Engineer: A methionine on a helix of our target, a glycosyltransferase from the Patescibacteria group, sits surrounded by side chains of the starting nanobody.

The target sequence is: MTIGINATAAFKQPRTGVEEYAYQLVKHLTILKQGKKHCFVLYQDPRVSSEGFSLADNFEIKQLAWPLPMWTQVRLASEMALNKPDVLFIPVHVLPLIHPKNSVVTIHGLEYEYYPKMYHWKHLKYLRWITKYALKNASKIIAVSEATKRDLIDLYNGNPEKITVVHHGVENKFSIFNF

The starting nanobody is: EVQLQASGGGLVQAGGSLRLSCAASGRTLSGLNTAWFRQAPGKEREFVTAIYGVDGSTSYTDSVKGRFTISRDNAKNTVYLEMNSLKPEDTAVYYCATPDDPLATGDPDSIGYIYWGQGTQVTVSS

In silico complex, binder last:
Amino acid sequence: MTIGINATAAFKQPRTGVEEYAYQLVKHLTILKQGKKHCFVLYQDPRVSSEGFSLADNFEIKQLAWPLPMWTQVRLASEMALNKPDVLFIPVHVLPLIHPKNSVVTIHGLEYEYYPKMYHWKHLKYLRWITKYALKNASKIIAVSEATKRDLIDLYNGNPEKITVVHHGVENKFSIFNF
Amino acid sequence: EVQLQASGGGLVQAGGSLRLSCAASGRTLSGLNTAWFRQAPGKEREFVTAIYGVDGSTSYTDSVKGRFTISRDNAKNTVYLEMNSLKPEDTAVYYCATPDDPLATGDPDSIGYIYWGQGTQVTVSS
Repeated sequence: MTIGINATAAFKQPRTGVEEYAYQLVKHLTILKQGKKHCFVLYQDPRVSSEGFSLADNFEIKQLAWPLPMWTQVRLASEMALNKPDVLFIPVHVLPLIHPKNSVVTIHGLEYEYYPKMYHWKHLKYLRWITKYALKNASKIIAVSEATKRDLIDLYNGNPEKITVVHHGVENKFSIFNF
Repeated sequence: EVQLQASGGGLVQAGGSLRLSCAASGRTLSGLNTAWFRQAPGKEREFVTAIYGVDGSTSYTDSVKGRFTISRDNAKNTVYLEMNSLKPEDTAVYYCATPDDPLATGDPDSIGYIYWGQGTQVTVSS
């Protein structure tokens, strides 16, 4: 299978917790025996990502240049239209409007529902919309905690059968990825 | 790692003024939202004001409009809260916060976890 990953966050320095999740996901995929049965395409926004990994032969980095905002929804989405992988994995929240039928999205939290005034109203409106979109259109949602899963169900009417909790723990996160 | 340091609190008489500062390290505040929240004893943390990175616009809770002003100095990587005409009900611990923006250079679609600074105490005596 060909597995596409939005790896832009994984290549950032310095990294936050969300970006560290993406980094650790990619790093562990390079050493998993089950991962060697697949080809991985790591999509990267070259404006943001500058750090490389030591990668196995079954990995390809694909730098997708884009001079404007909205890289995920325009540049990554156009790559999905032209060169669609069998599976798309989005480690950070934003599912592009064009994506494979089998797409997996990790939701790290709904803090914008608890502190909405932190966010400009346009960004808040977009965050709510993209969360609804991922819940409807992704084949699977990874929630990072039981609280996040509960919020997705309670605030967004999310389908519990689509939502799997994977806590911060190295092996559980990666076994889910190896469908 | 992003760290926020709120400072400038203190004891002041009603009608007085204070200036709070929120200095950041580990990430630039330009292009990010920065907000002030406050928490009085026995109460929930409440929104006070924000400055938004996208257009520099501001938002204020009604009880502070006309008395408080938020501003940003990008060269110092610092957000300020000017508090005038202080009232006893403004007594609280004040926190600054900013969302993580992992896509700061090119993708306004990012969502952020919120980084909270340590609080600074503001006490307004009657």

How do they meet?

Analyst: Every structure and outcome here is a computed prediction, untested by experiment. Numbering runs sequentially along each chain, without an antibody scheme. That methionine is target Met118. Binder Ala35, Phe37, Ala97, Pro99 and Ile114 pack around it, while binder Asn33 hydrogen-bonds to its backbone. CDR2 lies against target His120, and CDR3 reaches across to target Met70 and Val18.

Engineer: What is the net effect on binding of p.Tyr52Glu + p.Leu103Tyr?

Analyst: A predicted net loss. In CDR2, Tyr52 hydrogen-bonds to the backbone of target Lys117 and rests against Tyr119 and His120. Glutamate only grazes that histidine, which also loses its hydrogen bond from binder Asp55. In CDR3, Tyr103 reaches target His123, where leucine has no steady partner. Losing the ring at 52 may outweigh that gain, but this design doesn't separate the mutations.

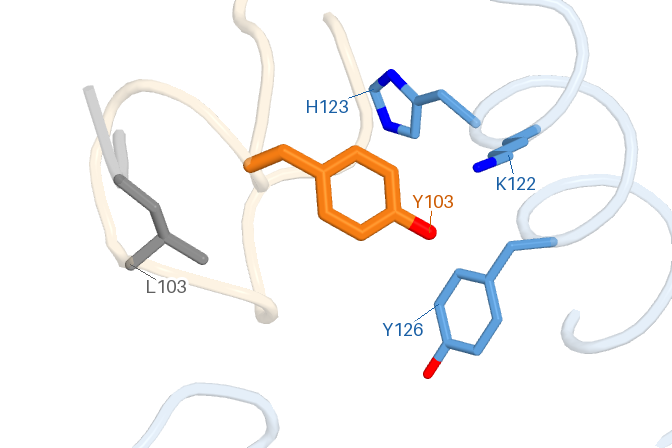
The p.Leu103Tyr site, with the old binder laid onto the new pose, shows the old side chain in gray, the new in orange, and target Lys122, His123 and Tyr126 in blue. Dashes in these pictures mark polar contacts in a single prediction; the discussion ignores those that don't recur across predictions.

Engineer: Judge p.Thr105Gly + p.Asp109Ser: does binding drop?

Analyst: Yes, it is predicted to drop sharply. In the starting CDR3, Thr105 has no stable contact and Asp109 leans on target Val94. The variant cannot be placed reliably, so contacts don't explain the loss. Glycine might loosen the loop, but either mutation could be responsible.

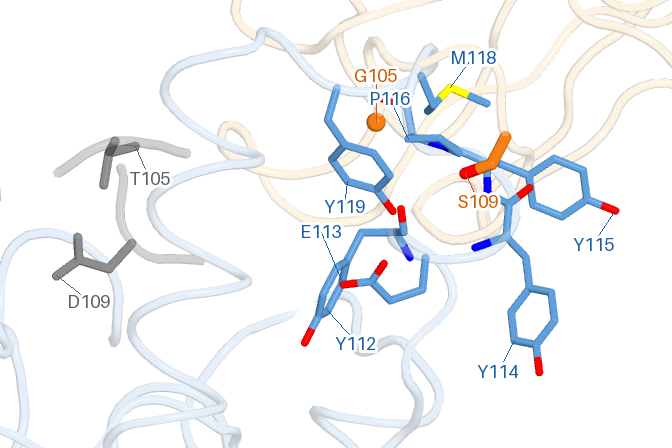
The p.Thr105Gly + p.Asp109Ser variant is laid onto the earlier pose, with target residues including Tyr112, Tyr115 and Met118.

Engineer: True or false: p.Tyr52Val + p.Gly106Asp changes binding very little.

Analyst: False; modelled binding deteriorates greatly, and no trustworthy pose emerges. Valine removes the CDR2 aromatic ring, while aspartate adds bulk and charge where CDR3 Gly106 skims target Pro69 and Met70. Either could be costly.

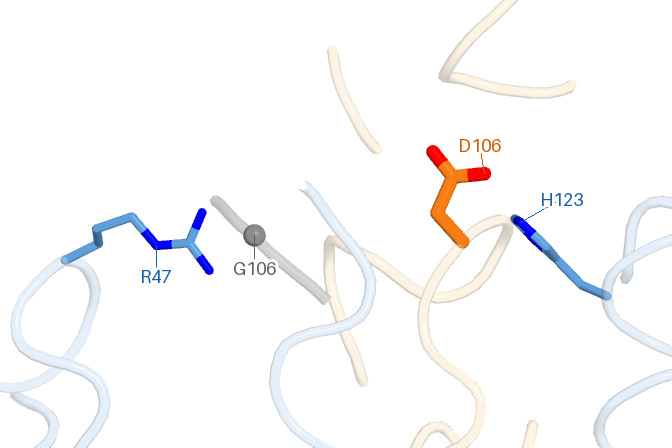
The p.Gly106Asp site is shown with target Arg47 and His123, the variant laid onto the earlier pose.

Engineer: If p.Tyr52Thr is made alone, does binding suffer?

Analyst: Yes, predicted binding suffers badly, again without a dependable pose. This isolates binder position 52. A short, branched threonine probably cannot replace the broad face that tyrosine presents to target Tyr119 and His120. The starting design remains the current lead.

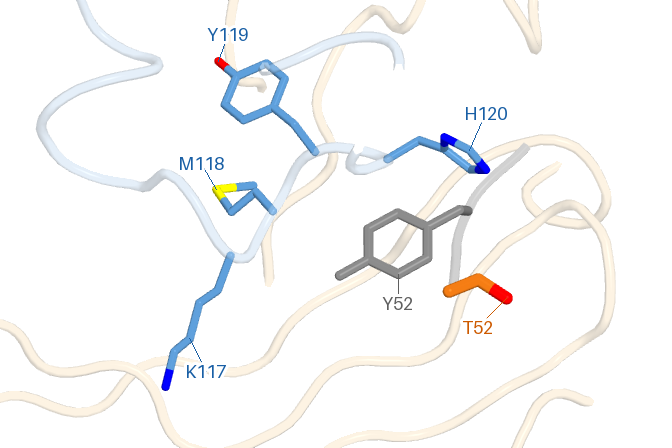
The p.Tyr52Thr mutation is shown with target Lys117, Met118, Tyr119 and His120.

Engineer: In which direction does p.Tyr113Glu push binding?

Analyst: Upward, in the prediction, and this design becomes the current lead. In CDR3, Tyr113 touches target Val18 and His108 and hydrogen-bonds to the latter's backbone. Glutamate keeps only the Val18 contact, and the pose shifts. Binder Tyr52 now meets target Met118, binder Leu103 meets target Thr8, and binder Asp107 meets target Pro69, although binder Gly112 and Ile114 lose their backbone hydrogen bonds to the target. The benefit may come from letting the nanobody settle differently.

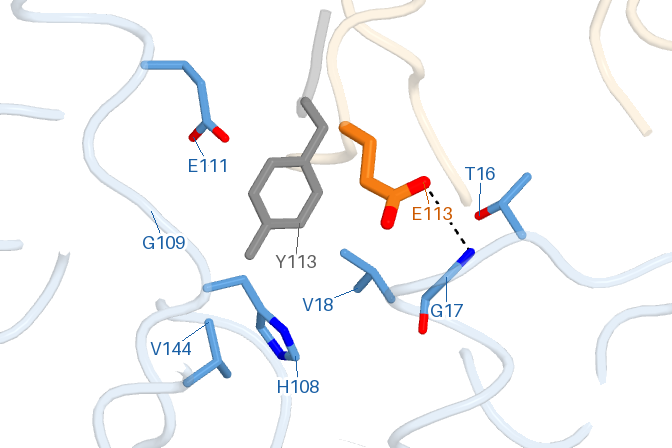
The p.Tyr113Glu mutation appears among target residues including Val18, His108 and Glu111.

Engineer: With Glu113 carried forward, what is the net effect of p.Ala104Met?

Analyst: No net effect is predicted. Alanine at this CDR3 position only brushes target Lys12, and so does methionine. The longer hydrophobic side chain apparently finds nothing to fill.

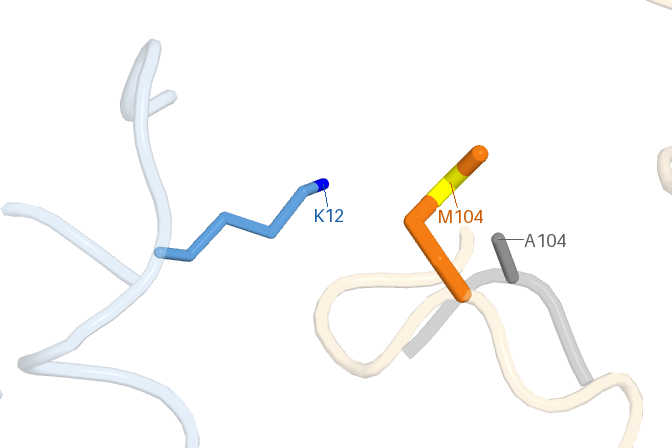
The p.Ala104Met mutation is shown beside target Lys12.

Engineer: Judge p.Val54Thr: does binding drop?

Analyst: No, it is expected to hold steady. Val54 in CDR2 rests on target His123, whereas the similarly sized but more polar threonine has no lasting contact. Some CDR3 contacts also go, including the backbone hydrogen bond from binder Pro102 to target Lys12, so these seem dispensable in this pose.

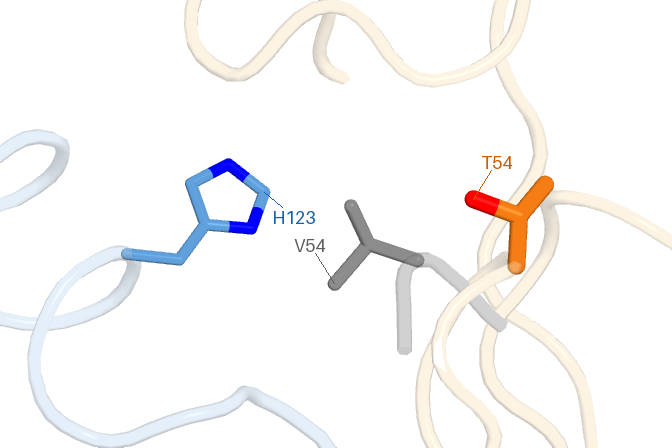
The p.Val54Thr mutation is drawn with target His123.

Engineer: True or false: against the current lead, p.Asn33Val changes binding very little.

Analyst: False; computed binding deteriorates. Asn33 in CDR1 hydrogen-bonds to the backbone of target Met118. Valine still touches that methionine, but its side chain cannot make the bond, and binder Tyr52 loses its own contact there. New CDR3 contacts with target His123 and Val92 don't compensate, which suggests that this stretch of backbone needs a polar partner.

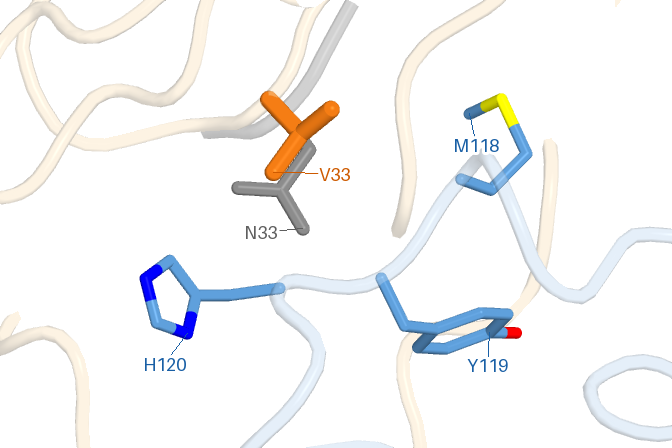
The p.Asn33Val mutation is shown with target Met118, Tyr119 and His120.

Engineer: If p.Asp55Tyr is made, does binding suffer?

Analyst: No, it holds steady in the model. In the current lead, CDR2 Asp55 hardly reaches target His120, and tyrosine finds no regular partner. Elsewhere, binder Asp109 trades a hydrogen bond to target Tyr126 for one to target Thr72, with no evident benefit.

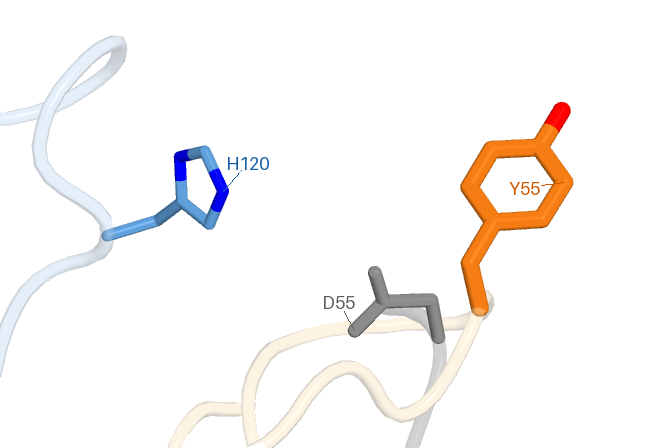
The p.Asp55Tyr mutation appears with target His120.

Engineer: In which direction does p.Tyr115Ser push binding?

Analyst: Nowhere; predicted binding stays put. The binder's Tyr115, at the end of CDR3, lies against target Thr16, and the small serine gives up that contact. This ring's packing on a target loop seems to contribute little.

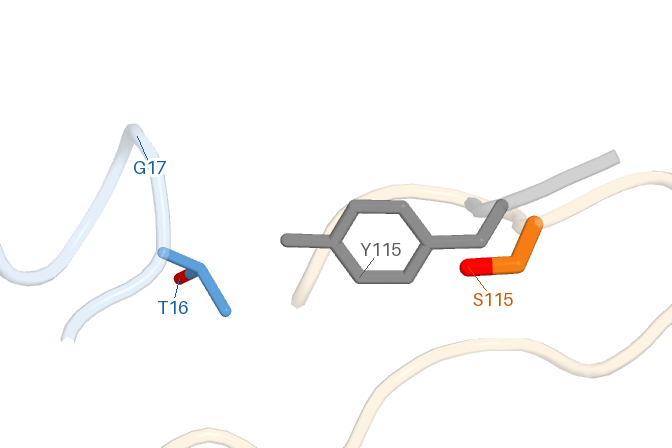
The binder's p.Tyr115Ser mutation is shown with target Thr16 and Gly17.

Engineer: What is the net effect of p.Pro102Gly + p.Ser110Tyr?

Analyst: Essentially none is predicted. Both sit in CDR3. Glycine loses proline's packing against target Glu19 and its backbone hydrogen bond to target Lys12. Tyrosine reaches target Val92, where serine has no steady contact. The changes may cancel, or each may be unimportant.

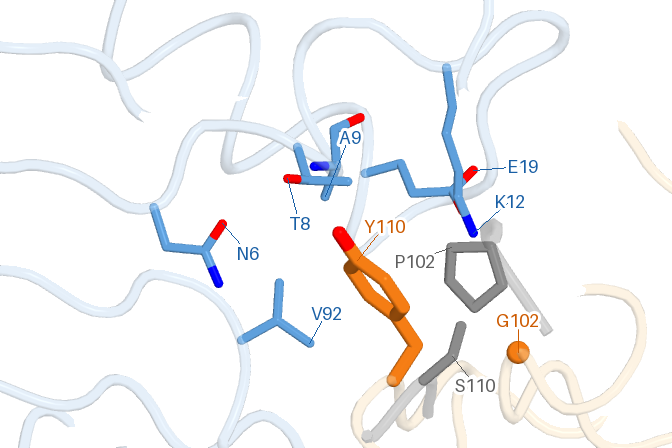
The p.Pro102Gly + p.Ser110Tyr mutations appear with target residues including Lys12, Glu19 and Val92.

Engineer: Judge p.Ile114Tyr + p.Tyr115Thr: does binding drop?

Analyst: Yes, modelled binding drops. Ile114 in CDR3 fits against target Glu111, Tyr115 and Met118. Tyrosine there exchanges target Tyr115 for Tyr119, while binder Thr115 lets go of target Thr16. The pose shifts, and the salt bridge from binder Arg27 to target Glu19 disappears. Since serine is tolerated at binder position 115, extra bulk at 114 is the likelier cause, though that remains an inference.

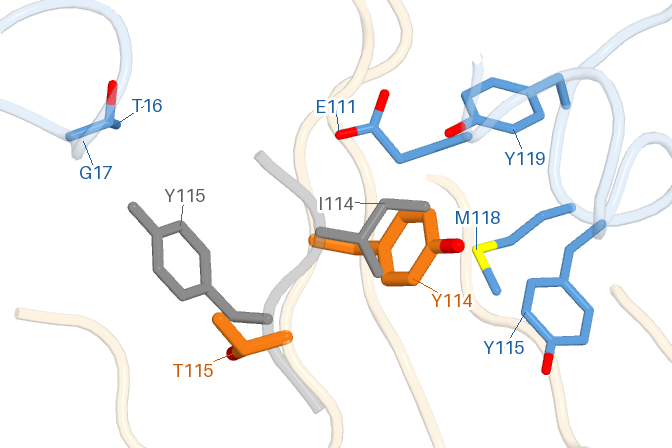
The p.Ile114Tyr + p.Tyr115Thr mutations are shown with target residues including Thr16, Glu111, Tyr115, Met118 and Tyr119.

Engineer: True or false: p.Tyr115Asp changes binding very little.

Analyst: True, according to the prediction. Like serine, aspartate drops the contact with target Thr16, and binder Trp116 also slips off target Met118. Even a negative charge seems acceptable here. The current lead still carries only p.Tyr113Glu.

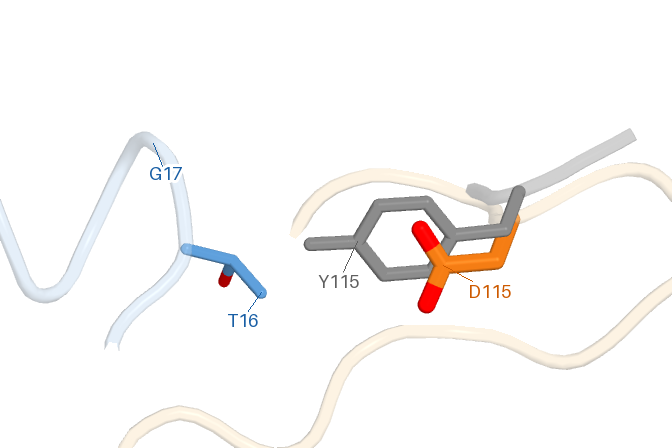
The binder's p.Tyr115Asp mutation is drawn with target Thr16 and Gly17.

Engineer: If p.Tyr52Phe + p.Pro108Asp is made, does binding suffer?

Analyst: No, it is actually predicted to improve, and this design becomes the current lead. Binder Phe52 loses the hydrogen bond to target Lys117 and the contact with Met118, but keeps a ring against Tyr119 and His120. In CDR3, Pro108 touches target Met70, His123 and Tyr126. Aspartate instead nestles against target Met70 and Thr72 and hydrogen-bonds to the backbone of Trp71 and Thr72.

A carboxylate suits backbone NH groups exposed at the start of a helix, which may explain the gain, though neither mutation is tried alone. The pose also shifts: binder Asp101 hydrogen-bonds to target His123, and binder Asp100 no longer sits near the like charge of target Glu19.

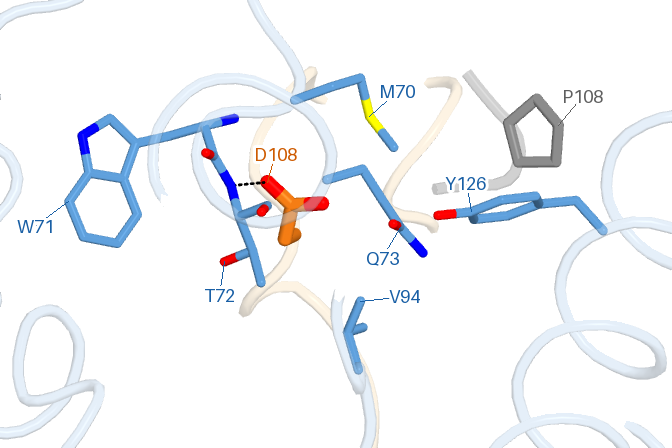
The p.Pro108Asp site is shown with target residues including Met70, Trp71 and Thr72, the old binder laid onto the new pose.

Engineer: In which direction does p.Asp107Asn push binding from there?

Analyst: Downward, in the model. Asp107 in CDR3 forms a salt bridge with target Lys12, which the neutral asparagine scarcely touches. Binder Asp109 also loses its hold on target Ala9, and binder Pro102 leaves target Tyr126. Because the two side chains are so alike in shape, the charge is probably what matters.

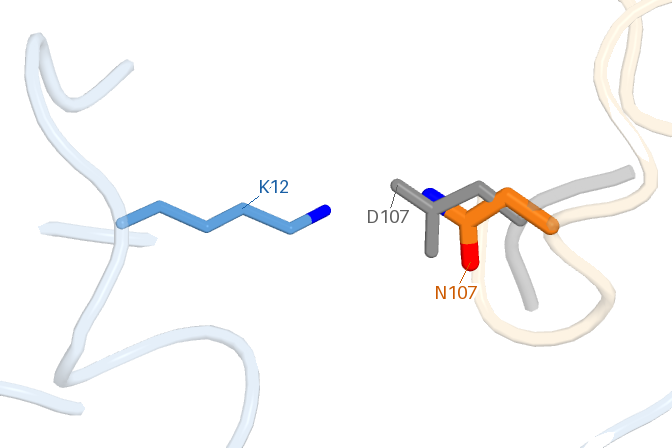
The p.Asp107Asn mutation is shown beside target Lys12.

Engineer: Which design comes out best overall?

Analyst: The one carrying p.Tyr52Phe + p.Pro108Asp + p.Tyr113Glu. It is predicted to bind far better than the start, with a confidently modelled interface.

Its sequence is: EVQLQASGGGLVQAGGSLRLSCAASGRTLSGLNTAWFRQAPGKEREFVTAIFGVDGSTSYTDSVKGRFTISRDNAKNTVYLEMNSLKPEDTAVYYCATPDDPLATGDDDSIGEIYWGQGTQVTVSS

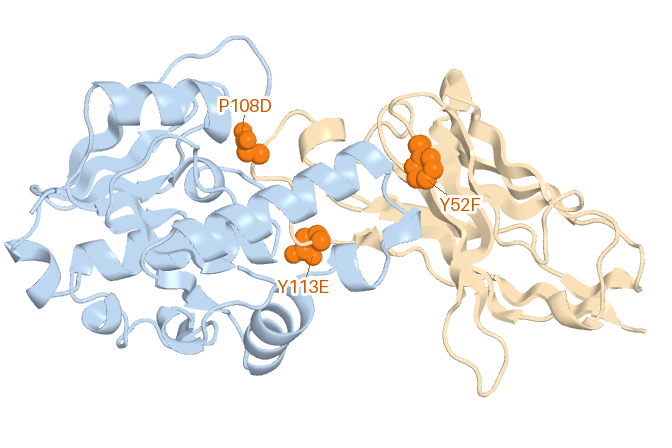
The whole final complex shows the target in pale blue and the binder in pale orange, with binder Phe52, Asp108 and Glu113 as orange spheres.

Engineer: What does this target want from a binder?

Analyst: The predictions favor a hydrophobic cradle around target Met118, built from binder Ala35, Phe37, Pro99, Ile114 and Trp116, with a polar Asn33 bonding to the methionine's backbone. They favor an aromatic ring at binder position 52 against target Tyr119 and His120, and its hydroxyl appears optional.

In CDR3 they favor acidic side chains: Asp107 facing target Lys12 and, at least alongside Phe52, Asp108 at the backbone of target Trp71 and Thr72. Glutamate is preferred to tyrosine at binder position 113, perhaps through its effect on the pose. The substitutions tried singly at binder positions 54, 55, 104 and 115 make little difference.

The predictions argue against removing the ring at 52, trading the hydrogen bond at 33 for hydrophobic packing, or neutralizing 107. Less certainly, because the mutations come in pairs, they also disfavor a bulky ring at 114 and trimming the side chains at 105 and 109 together.